Student: The target is alkyl hydroperoxide reductase from Betaproteobacteria: MLAASAFKGKPLLLNFWATWCPPCVEELPLIDNFFLQNKAKGWQVLALAVDQAAPVTRFLTQSPLSFSVALAGFPGVEVSKSLGNSSGALPFTVVFGSSGHVLHRKMGKLTADDLGVWVSLPV

The starting nanobody, numbered sequentially along its chain, is: EVQLVESGGGLVQPGRSLTLSCAASGFTFSSYNMGWYRQAPGKQRELVAAIPRDTPMYADSVKGRFTISRDNAKNSIYLQMNSLRPEDTALYYCAAGRYYSYDYDYWGQGTQVTVSS

Backbone model:
């Protein structure tokens, strides 16, 4: 598991997803556009797959993403719960500010409005 | 009333195999993420395998040895446990949770698996 400290100094959007989760997959293009539009401002994106290596690799070959994806497996469930995802459901998104503190959380599918508000606020 | 009933546990020698079964009733089986947990004495309960749709997931400790499957027509899941080790000794629970969730709502009473030489 990558430590949150590896991303300190800049804002981070952390997304929990799986290839078998339709709303997770549906929101990935929105997150990709967000990353491409905001990476020059220092925004980072990491997607943690609560999944197995083979399906994730197959998915990314067919649908490449511009941001980092890591395999979390079952431990990703506990990480998401420790970050406030009480149901353990996917998708789940957390935004860390430049100090490393949590600024925003979203249980369920992201919208363009969610991302627009978050990027407009202090990081 | 939701019921999850495990069976198939027992005492086996290391290296041998067991198949666990879980029969479910009281909910729309095909709509649930089904999984197997285990709890060894003095340990926390851990998720061993899950099958949210048709794609199985496994804990690293059991990959290559255990296989989860589901039969929606029989409202059942199974856990084929091969190459059993003493550290697999535990009470094994069937669990059911909604859709894209690994926070399981319903639990069986468990079936004991003991691996001992």
């Amino acid at each position: 598991m990558l430590a949150a400290s590896a991303f300190k100094g800049k804002p981070l959007l952390l997304n929990f997803w799986a290839t078998w989760c339709p709303p997770c997959v549906e929101e990935l293009p929105l997150i990709d556009n967000f990353f491409l539009q905001n990476k020059a401002k220092g925004w980072q994106v990491l997607a943690l797959a609560v999944d197995q290596a083979a399906p994730v690799t197959r998915f990314l070959t067919q649908s490449p993403l511009s941001f980092s994806v890591a395999l979390a497996g079952f431990p990703g469930v506990e990480v998401s719960k420790s970050l406030g995802n009480s149901s353990g459901a996917l998708p789940f998104t957390v935004v860390f500010g430049s100090s490393g503190h949590v600024l925003h959380r979203k249980m369920g599918k992201l919208t363009a409005d969610d991302l627009g508000v978050w990027v407009s606020l202090p990081v | 009333e939701v019921q999850l009933v495990e069976s198939g546990g027992g005492l086996v020698q290391p290296g041998r195999s067991l198949t666990l079964s879980c029969a479910a009733s009281g909910f729309t089986f095909s709509s649930y993420n089904m999984g197997w947990y285990r709890q060894a004495p003095g340990k926390q309960r851990e998720l061993v395998a899950a099958i949210p749709r048709d794609t199985p997931m496994y804990a690293d400790s059991v990959k290559g040895r255990f296989t989860i499957s589901r039969d929606n027509a029989k409202n059942s899941i199974y856990l084929q446990m091969n190459s059993l080790r003493p550290e697999d000794t535990a009470l094994y629970y069937c669990a059911a949770g909604r859709y894209y969730s690994y926070d399981y709502d319903y639990w069986g009473q468990g079936t004991q698996v003991t691996v001992s030489s």

Tutor: Every structure and every change in binding here is a prediction, not a measurement.

Student: The first mutant has glutamate in place of Asp103, in the binder's CDR3 loop. Is it a stronger binder than our reference, the starting design?

Tutor: The reference has no reliable docked pose, so its contacts are unknown. The mutant is predicted to bind about as well, perhaps because the charge is conserved. The reference changes only when a mutant beats it.

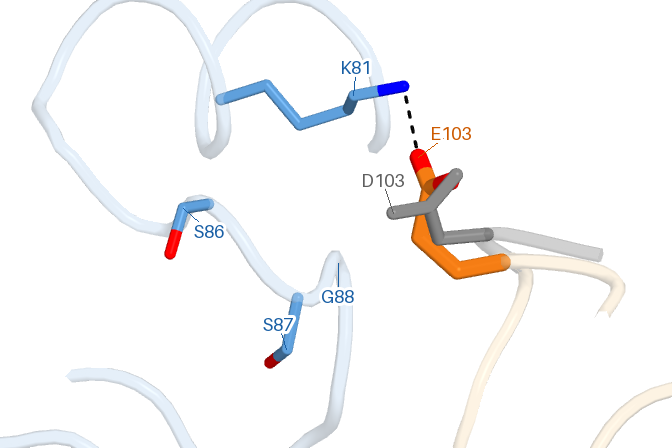
Glutamate (orange) in place of Asp103 (gray), with target Lys81, Ser86, Ser87 and Gly88 (blue). These views use one predicted model apiece and draw its polar contacts as dashes; the discussion ignores those that don't recur across predictions.

Student: Explain what aspartate in place of Pro52 and serine in place of Arg53 in CDR2, plus tyrosine in place of Ser101 in CDR3, do to binding.

Tutor: Together they impair predicted binding. CDR2 becomes more negative and CDR3 bulkier, but the pose stays uncertain and no single swap can be blamed.

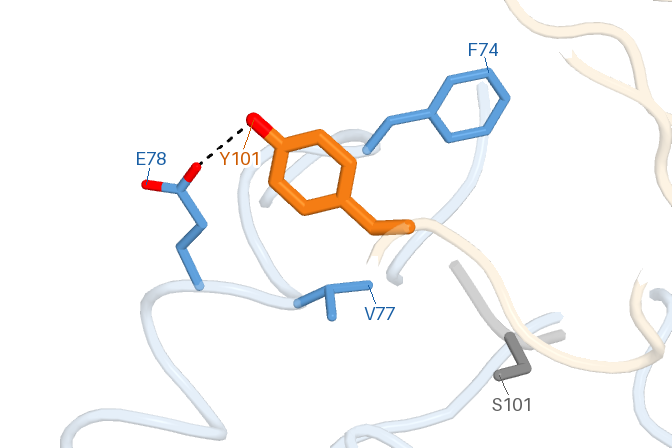
Tyrosine in place of Ser101, with target Phe74, Val77 and Glu78, the old binder overlaid on the new pose.

Student: With alanine in place of Pro52, does the nanobody bind more tightly than the reference?

Tutor: No, it is predicted to bind less tightly. There are no dependable contacts to consult, but proline's ring may help hold CDR2 in shape.

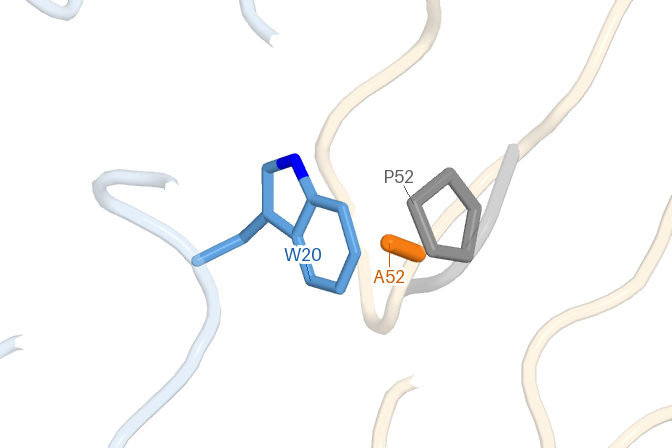
Alanine in place of Pro52, with target Trp20.

Student: Does proline in place of Asp103 make a stronger binder?

Tutor: No, it is predicted to be weaker, with its placement unresolved. Unlike glutamate, proline removes the charge and the backbone NH and restricts the loop, any of which might matter.

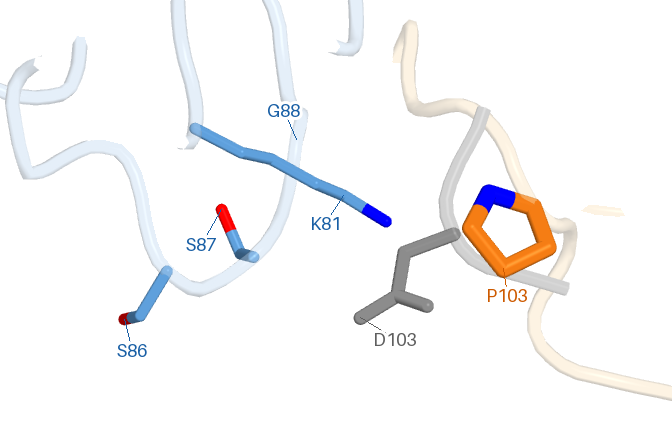
Proline in place of Asp103, with target Lys81, Ser86, Ser87 and Gly88.

Student: Explain what glutamine in place of Tyr102, also in CDR3, does.

Tutor: It impairs computed binding. No clear pose emerges, so I can only infer that a flexible polar chain is a poor substitute for the aromatic ring.

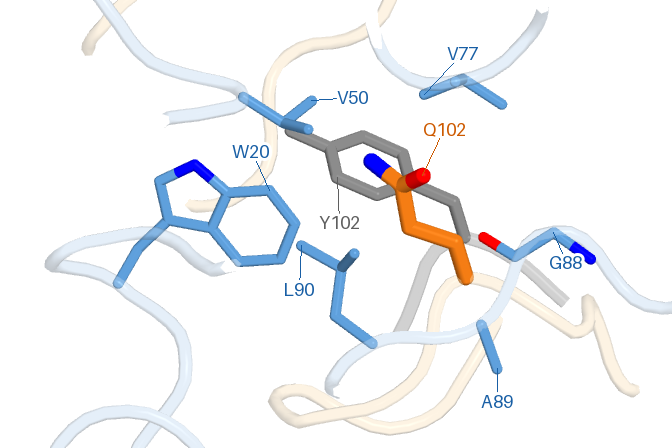
Glutamine in place of Tyr102, with target Trp20, Val50 and Val77, the old binder overlaid on the new pose.

Student: Does tyrosine in place of Met57, in CDR2, make it bind more tightly?

Tutor: No, less tightly, by prediction. A rigid ring may fit worse than pliable methionine, though the docking is too uncertain to show that.

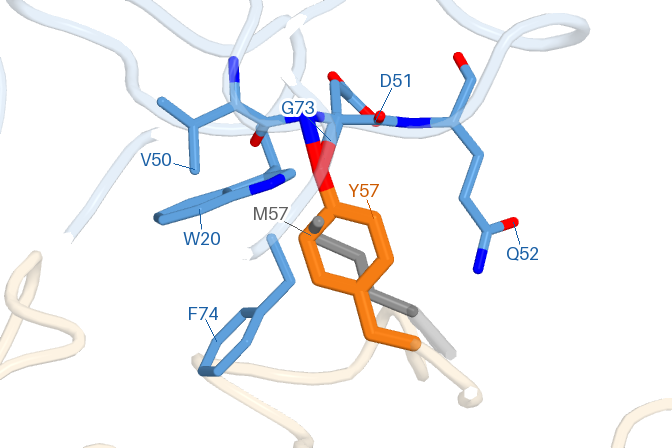
Tyrosine in place of Met57, with target Trp20, Val50, Gln52 and Phe74.

Student: Is the mutant with lysine in place of Arg53 a stronger binder?

Tutor: No, it is expected to bind about as well. Its pose is unsettled too, but one long, positive side chain seems able to stand in for another.

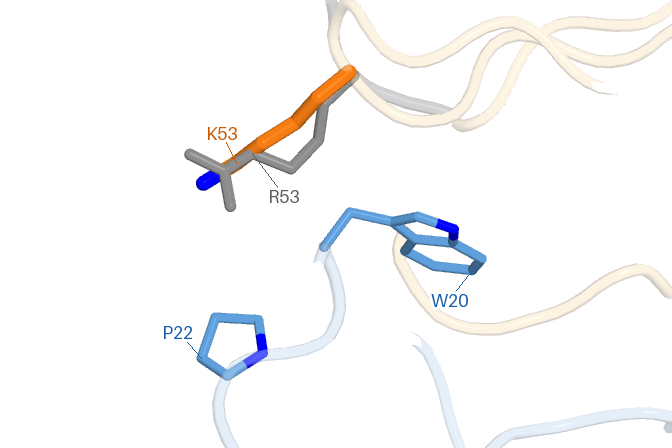
Lysine in place of Arg53, with target Trp20 and Pro22.

Student: Explain the effect of arginine in place of both Tyr58, in CDR2, and Tyr102, with glutamate in place of Asp103.

Tutor: They impair predicted binding and give no trustworthy pose. Glutamate alone makes little difference, so suspicion falls on the arginines, without separating them.

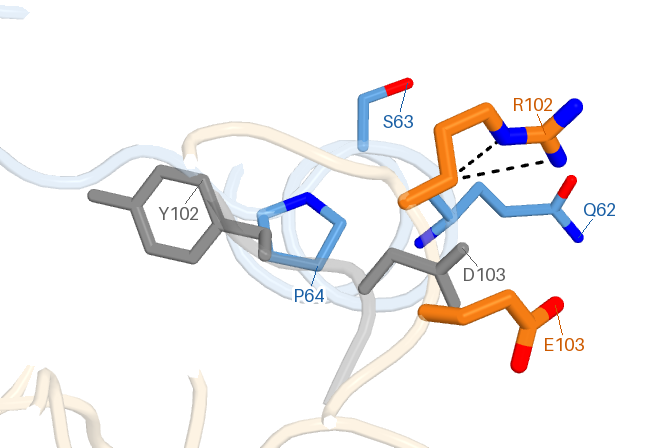
Arginine in place of Tyr102 and glutamate in place of Asp103, with target Gln62, Ser63 and Pro64, the old binder overlaid on the new pose.

Student: With only arginine in place of Tyr102, does it bind more tightly than the reference?

Tutor: No, less tightly in the prediction, and its contacts remain unknown. Together with glutamine, this suggests the position disfavors flexible polar side chains.

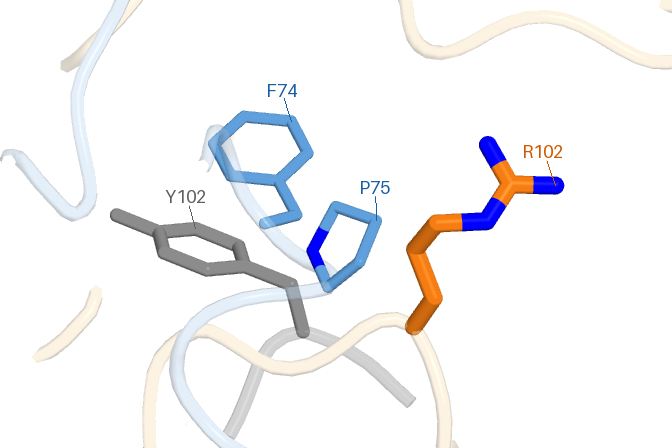
Arginine in place of Tyr102, with target Phe74 and Pro75, the old binder overlaid on the new pose.

Student: Is the mutant with phenylalanine in place of Tyr102 a stronger binder?

Tutor: Yes, it is predicted to be far stronger, and it becomes the reference. The complex now has a well-defined pose, with Phe102 against target Trp20, Val50 and Val77. That hydrophobic patch probably welcomes a plain ring, whereas burying tyrosine's hydroxyl, glutamine's amide or arginine's charge would sacrifice favorable interactions with water.

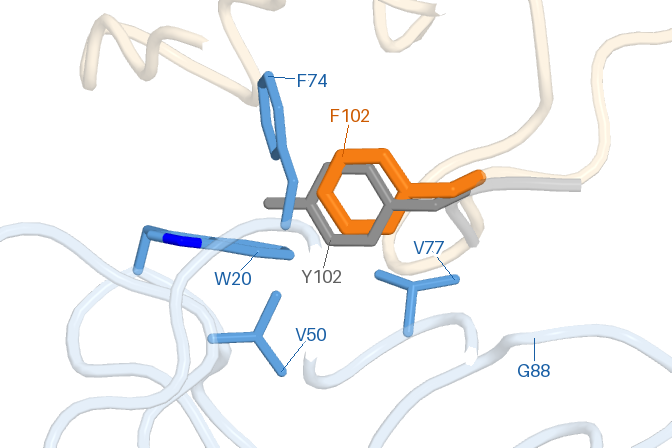
Phenylalanine in place of Tyr102, with target Trp20, Val50, Phe74 and Val77.

Student: In that pose, binder Arg53 rests on target Pro22, Pro56 grazes target Gln52, and Tyr58 grazes target Gln52 and Phe74. Explain what tyrosine in place of Arg53, asparagine in place of Pro56 and histidine in place of Tyr58 do.

Tutor: They impair modelled binding. Tyr53 finds no lasting contact, while Asn56 and His58 keep the same faint ones. Losing the contact with Pro22 may contribute, as may losing proline's stiffness at position 56.

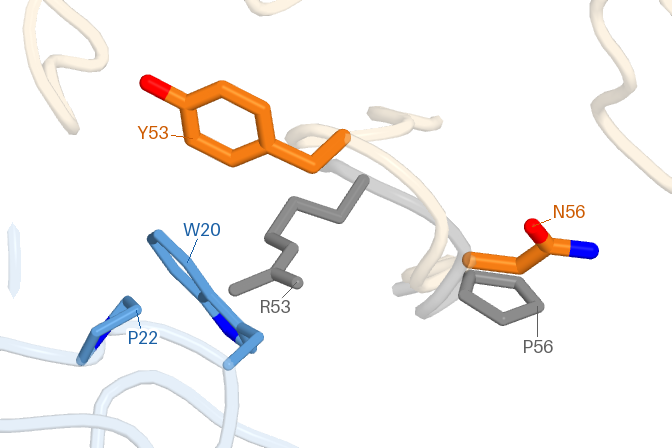
Tyrosine in place of Arg53 and asparagine in place of Pro56, with target Trp20 and Pro22.

Student: In CDR3, Gly97 has no stable contact, Phe102 occupies the hydrophobic patch, and Asp103 brushes target Ser87. Does a mutant with phenylalanine in place of Gly97, leucine in place of Phe102 and glycine in place of Asp103 bind more tightly?

Tutor: No, it is predicted to bind far less tightly, and the defined pose is lost. Leucine may cover the patch poorly, but removing one glycine and adding another could also reshape the loop.

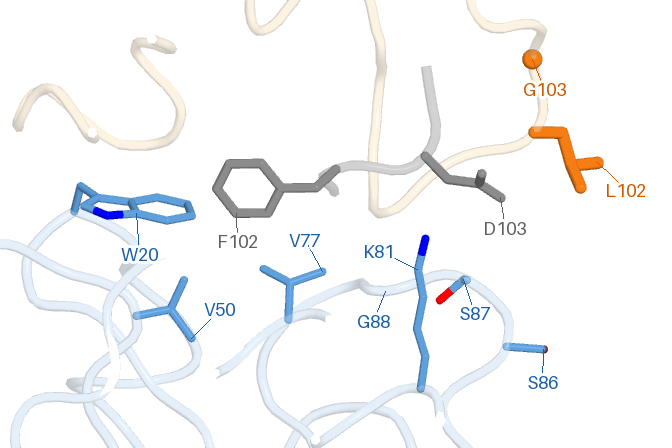
Leucine in place of Phe102 and glycine in place of Asp103, overlaid on the earlier pose, with target Trp20, Val50, Val77 and Ser87.

Student: Binder Pro56, Tyr58 and Asp103 all touch the target only lightly. Do glutamate in place of Pro56, phenylalanine in place of Tyr58 and serine in place of Asp103 make a stronger binder?

Tutor: No, the prediction is a weaker one. Ser103 sits more firmly against target Ser87, and the other two still skim the same residues, so the contacts don't explain the loss.

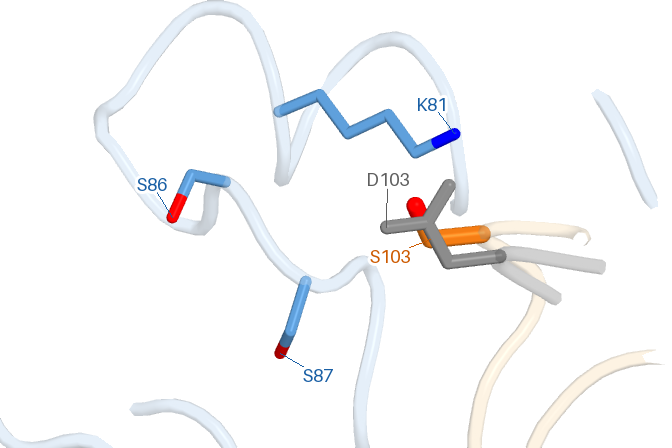
Serine in place of Asp103, with target Lys81, Ser86 and Ser87.

Student: Thr55, in CDR2, lies against target Trp20. Explain what asparagine in place of Thr55 does.

Tutor: It enhances predicted binding, so the reference now carries Asn55 and Phe102. Asn55 also lies against Trp20, leaving the cause unclear. Its flat amide may suit the indole ring, or it may fit the loop's turn better than branched threonine.

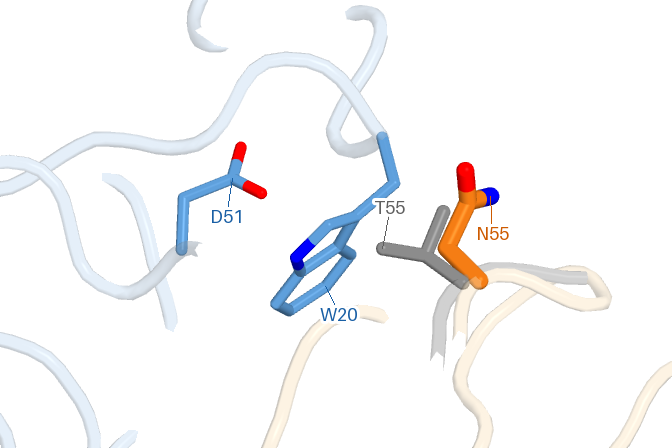
Asparagine in place of Thr55, with target Trp20 and Asp51.

Student: Binder Ser101 hydrogen-bonds to the backbone of target Ser87 and leans on target Ala89. With aspartate in place of Ser101, is binding tighter?

Tutor: No, it is computed to be looser. Asp101 loses the hydrogen bond and only brushes both residues. A likely reason is that its carboxylate cannot donate a hydrogen bond as serine's hydroxyl can, and is costly to bury.

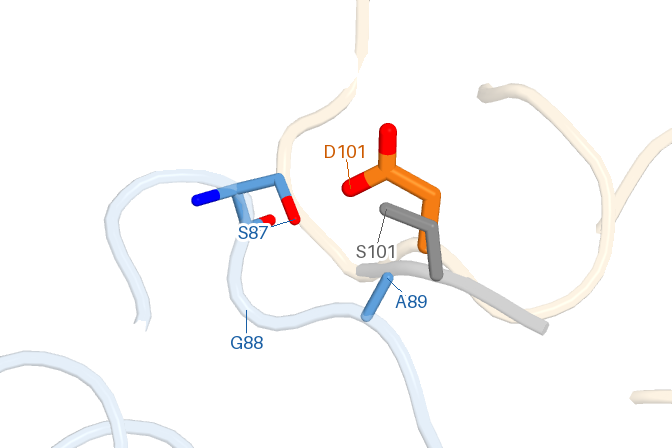
Aspartate in place of Ser101, with target Ser87, Gly88 and Ala89.

Student: Binder Arg53 now meets target Trp20 and Pro22, Met57 nestles among target Trp20, Val50, Asp51, Gln52 and Phe74, and Tyr58 skims the last two. Do lysine in place of Arg53, threonine in place of Met57 and phenylalanine in place of Tyr58 make a stronger binder?

Tutor: No, it is predicted to be far weaker, and it no longer docks reliably. I suspect threonine is too short to fill methionine's space. Lysine alone is tolerated in the starting design, but Phe58 appears in another weaker-ranked mutant, so the blame stays uncertain.

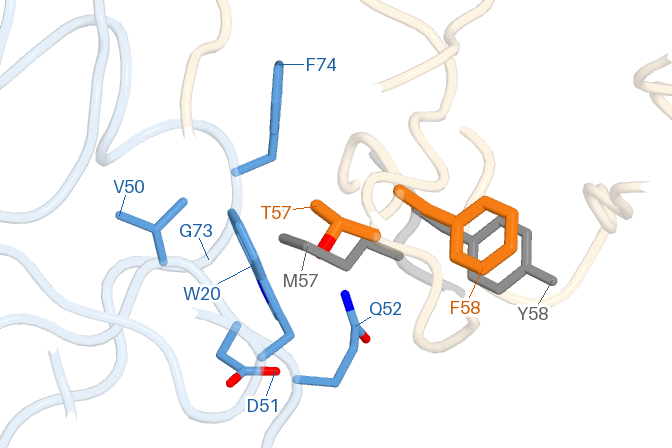
Threonine in place of Met57 and phenylalanine in place of Tyr58, with target Trp20, Val50, Gln52 and Phe74.

Student: Ser30, in CDR1, has no persistent contact with the target. Explain what threonine in place of Ser30 does.

Tutor: It leaves predicted binding essentially unchanged, and the reference keeps serine. Thr30 doesn't engage the target either, so its extra methyl probably has nothing to touch.

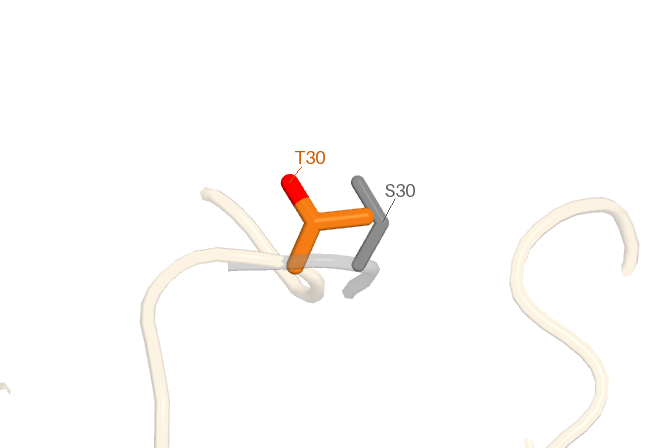
Threonine in place of Ser30, with no target residue near enough to draw.

Student: In CDR3, Gly97 and Tyr99 lack stable contacts, while Ser101 holds target Ser87 and Ala89. With alanine in place of Gly97, methionine in place of Tyr99 and threonine in place of Ser101, does it bind more tightly?

Tutor: Yes, it is predicted to bind more tightly, and all three swaps are kept. Ala97 and Met99 make no lasting contact, and Thr101 stays against Ala89 without serine's hydrogen bond. Nearby, binder Phe102 and Asp103 gain backbone-to-backbone hydrogen bonds with target Ser87, while binder Tyr100 leaves target Pro23. The swaps may together settle the loop against the target's backbone, but none can be credited alone.

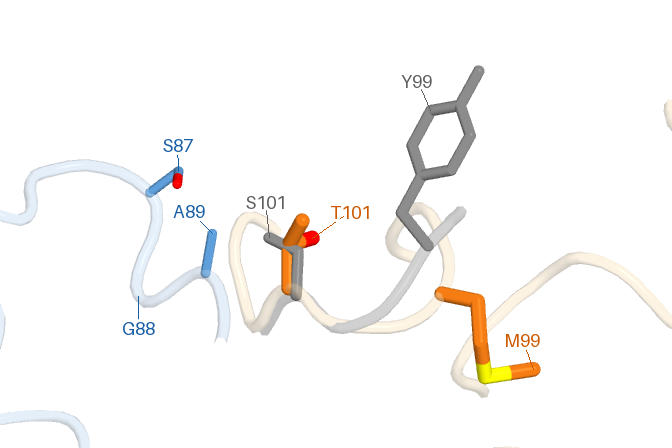
Threonine in place of Ser101 and methionine in place of Tyr99, with target Ser87, Gly88 and Ala89.

Student: Which design is best overall?

Tutor: The one carrying Asn55, Ala97, Met99, Thr101 and Phe102, which is predicted to bind far better than the start: EVQLVESGGGLVQPGRSLTLSCAASGFTFSSYNMGWYRQAPGKQRELVAAIPRDNPMYADSVKGRFTISRDNAKNSIYLQMNSLRPEDTALYYCAAARMYTFDYDYWGQGTQVTVSS

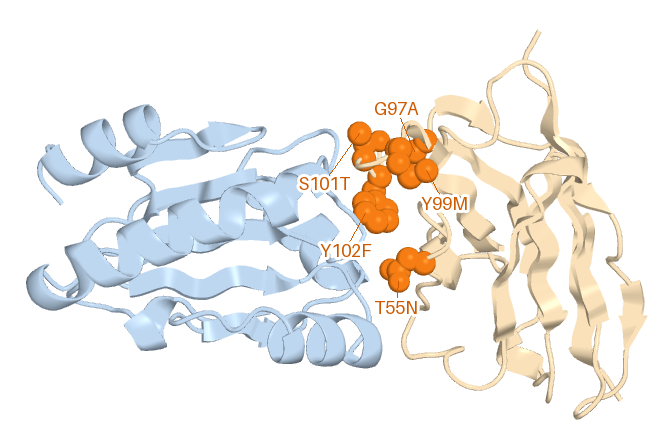
The whole final complex, with the target pale blue, the binder pale orange and the side chains that differ from the start as orange spheres.

Student: What does this target want from a binder?

Tutor: The predictions favor nonpolar cover for target Trp20, Val50, Phe74 and Val77, chiefly a plain aromatic ring at binder position 102 and a long, flexible methionine at 57. Around them, binder Leu47 and Ala50 meet target Phe74, while Pro52 and Asn55, preferred over alanine and threonine respectively, meet target Trp20.

They also favor a CDR3 that pairs with the target's backbone: binder Tyr100 with target Leu90, and binder Phe102 and Asp103 with target Ser87. Tyr100 also covers target Trp20, Cys21 and Pro22, and a small, neutral, hydroxyl-bearing residue suits position 101.

They argue against polar or charged side chains at 102, aspartate at 101, proline at 103 and tyrosine at 57. Mutants replacing binder Pro56 or Tyr58 also fare worse, but those swaps only come in combinations, so that warning is less certain.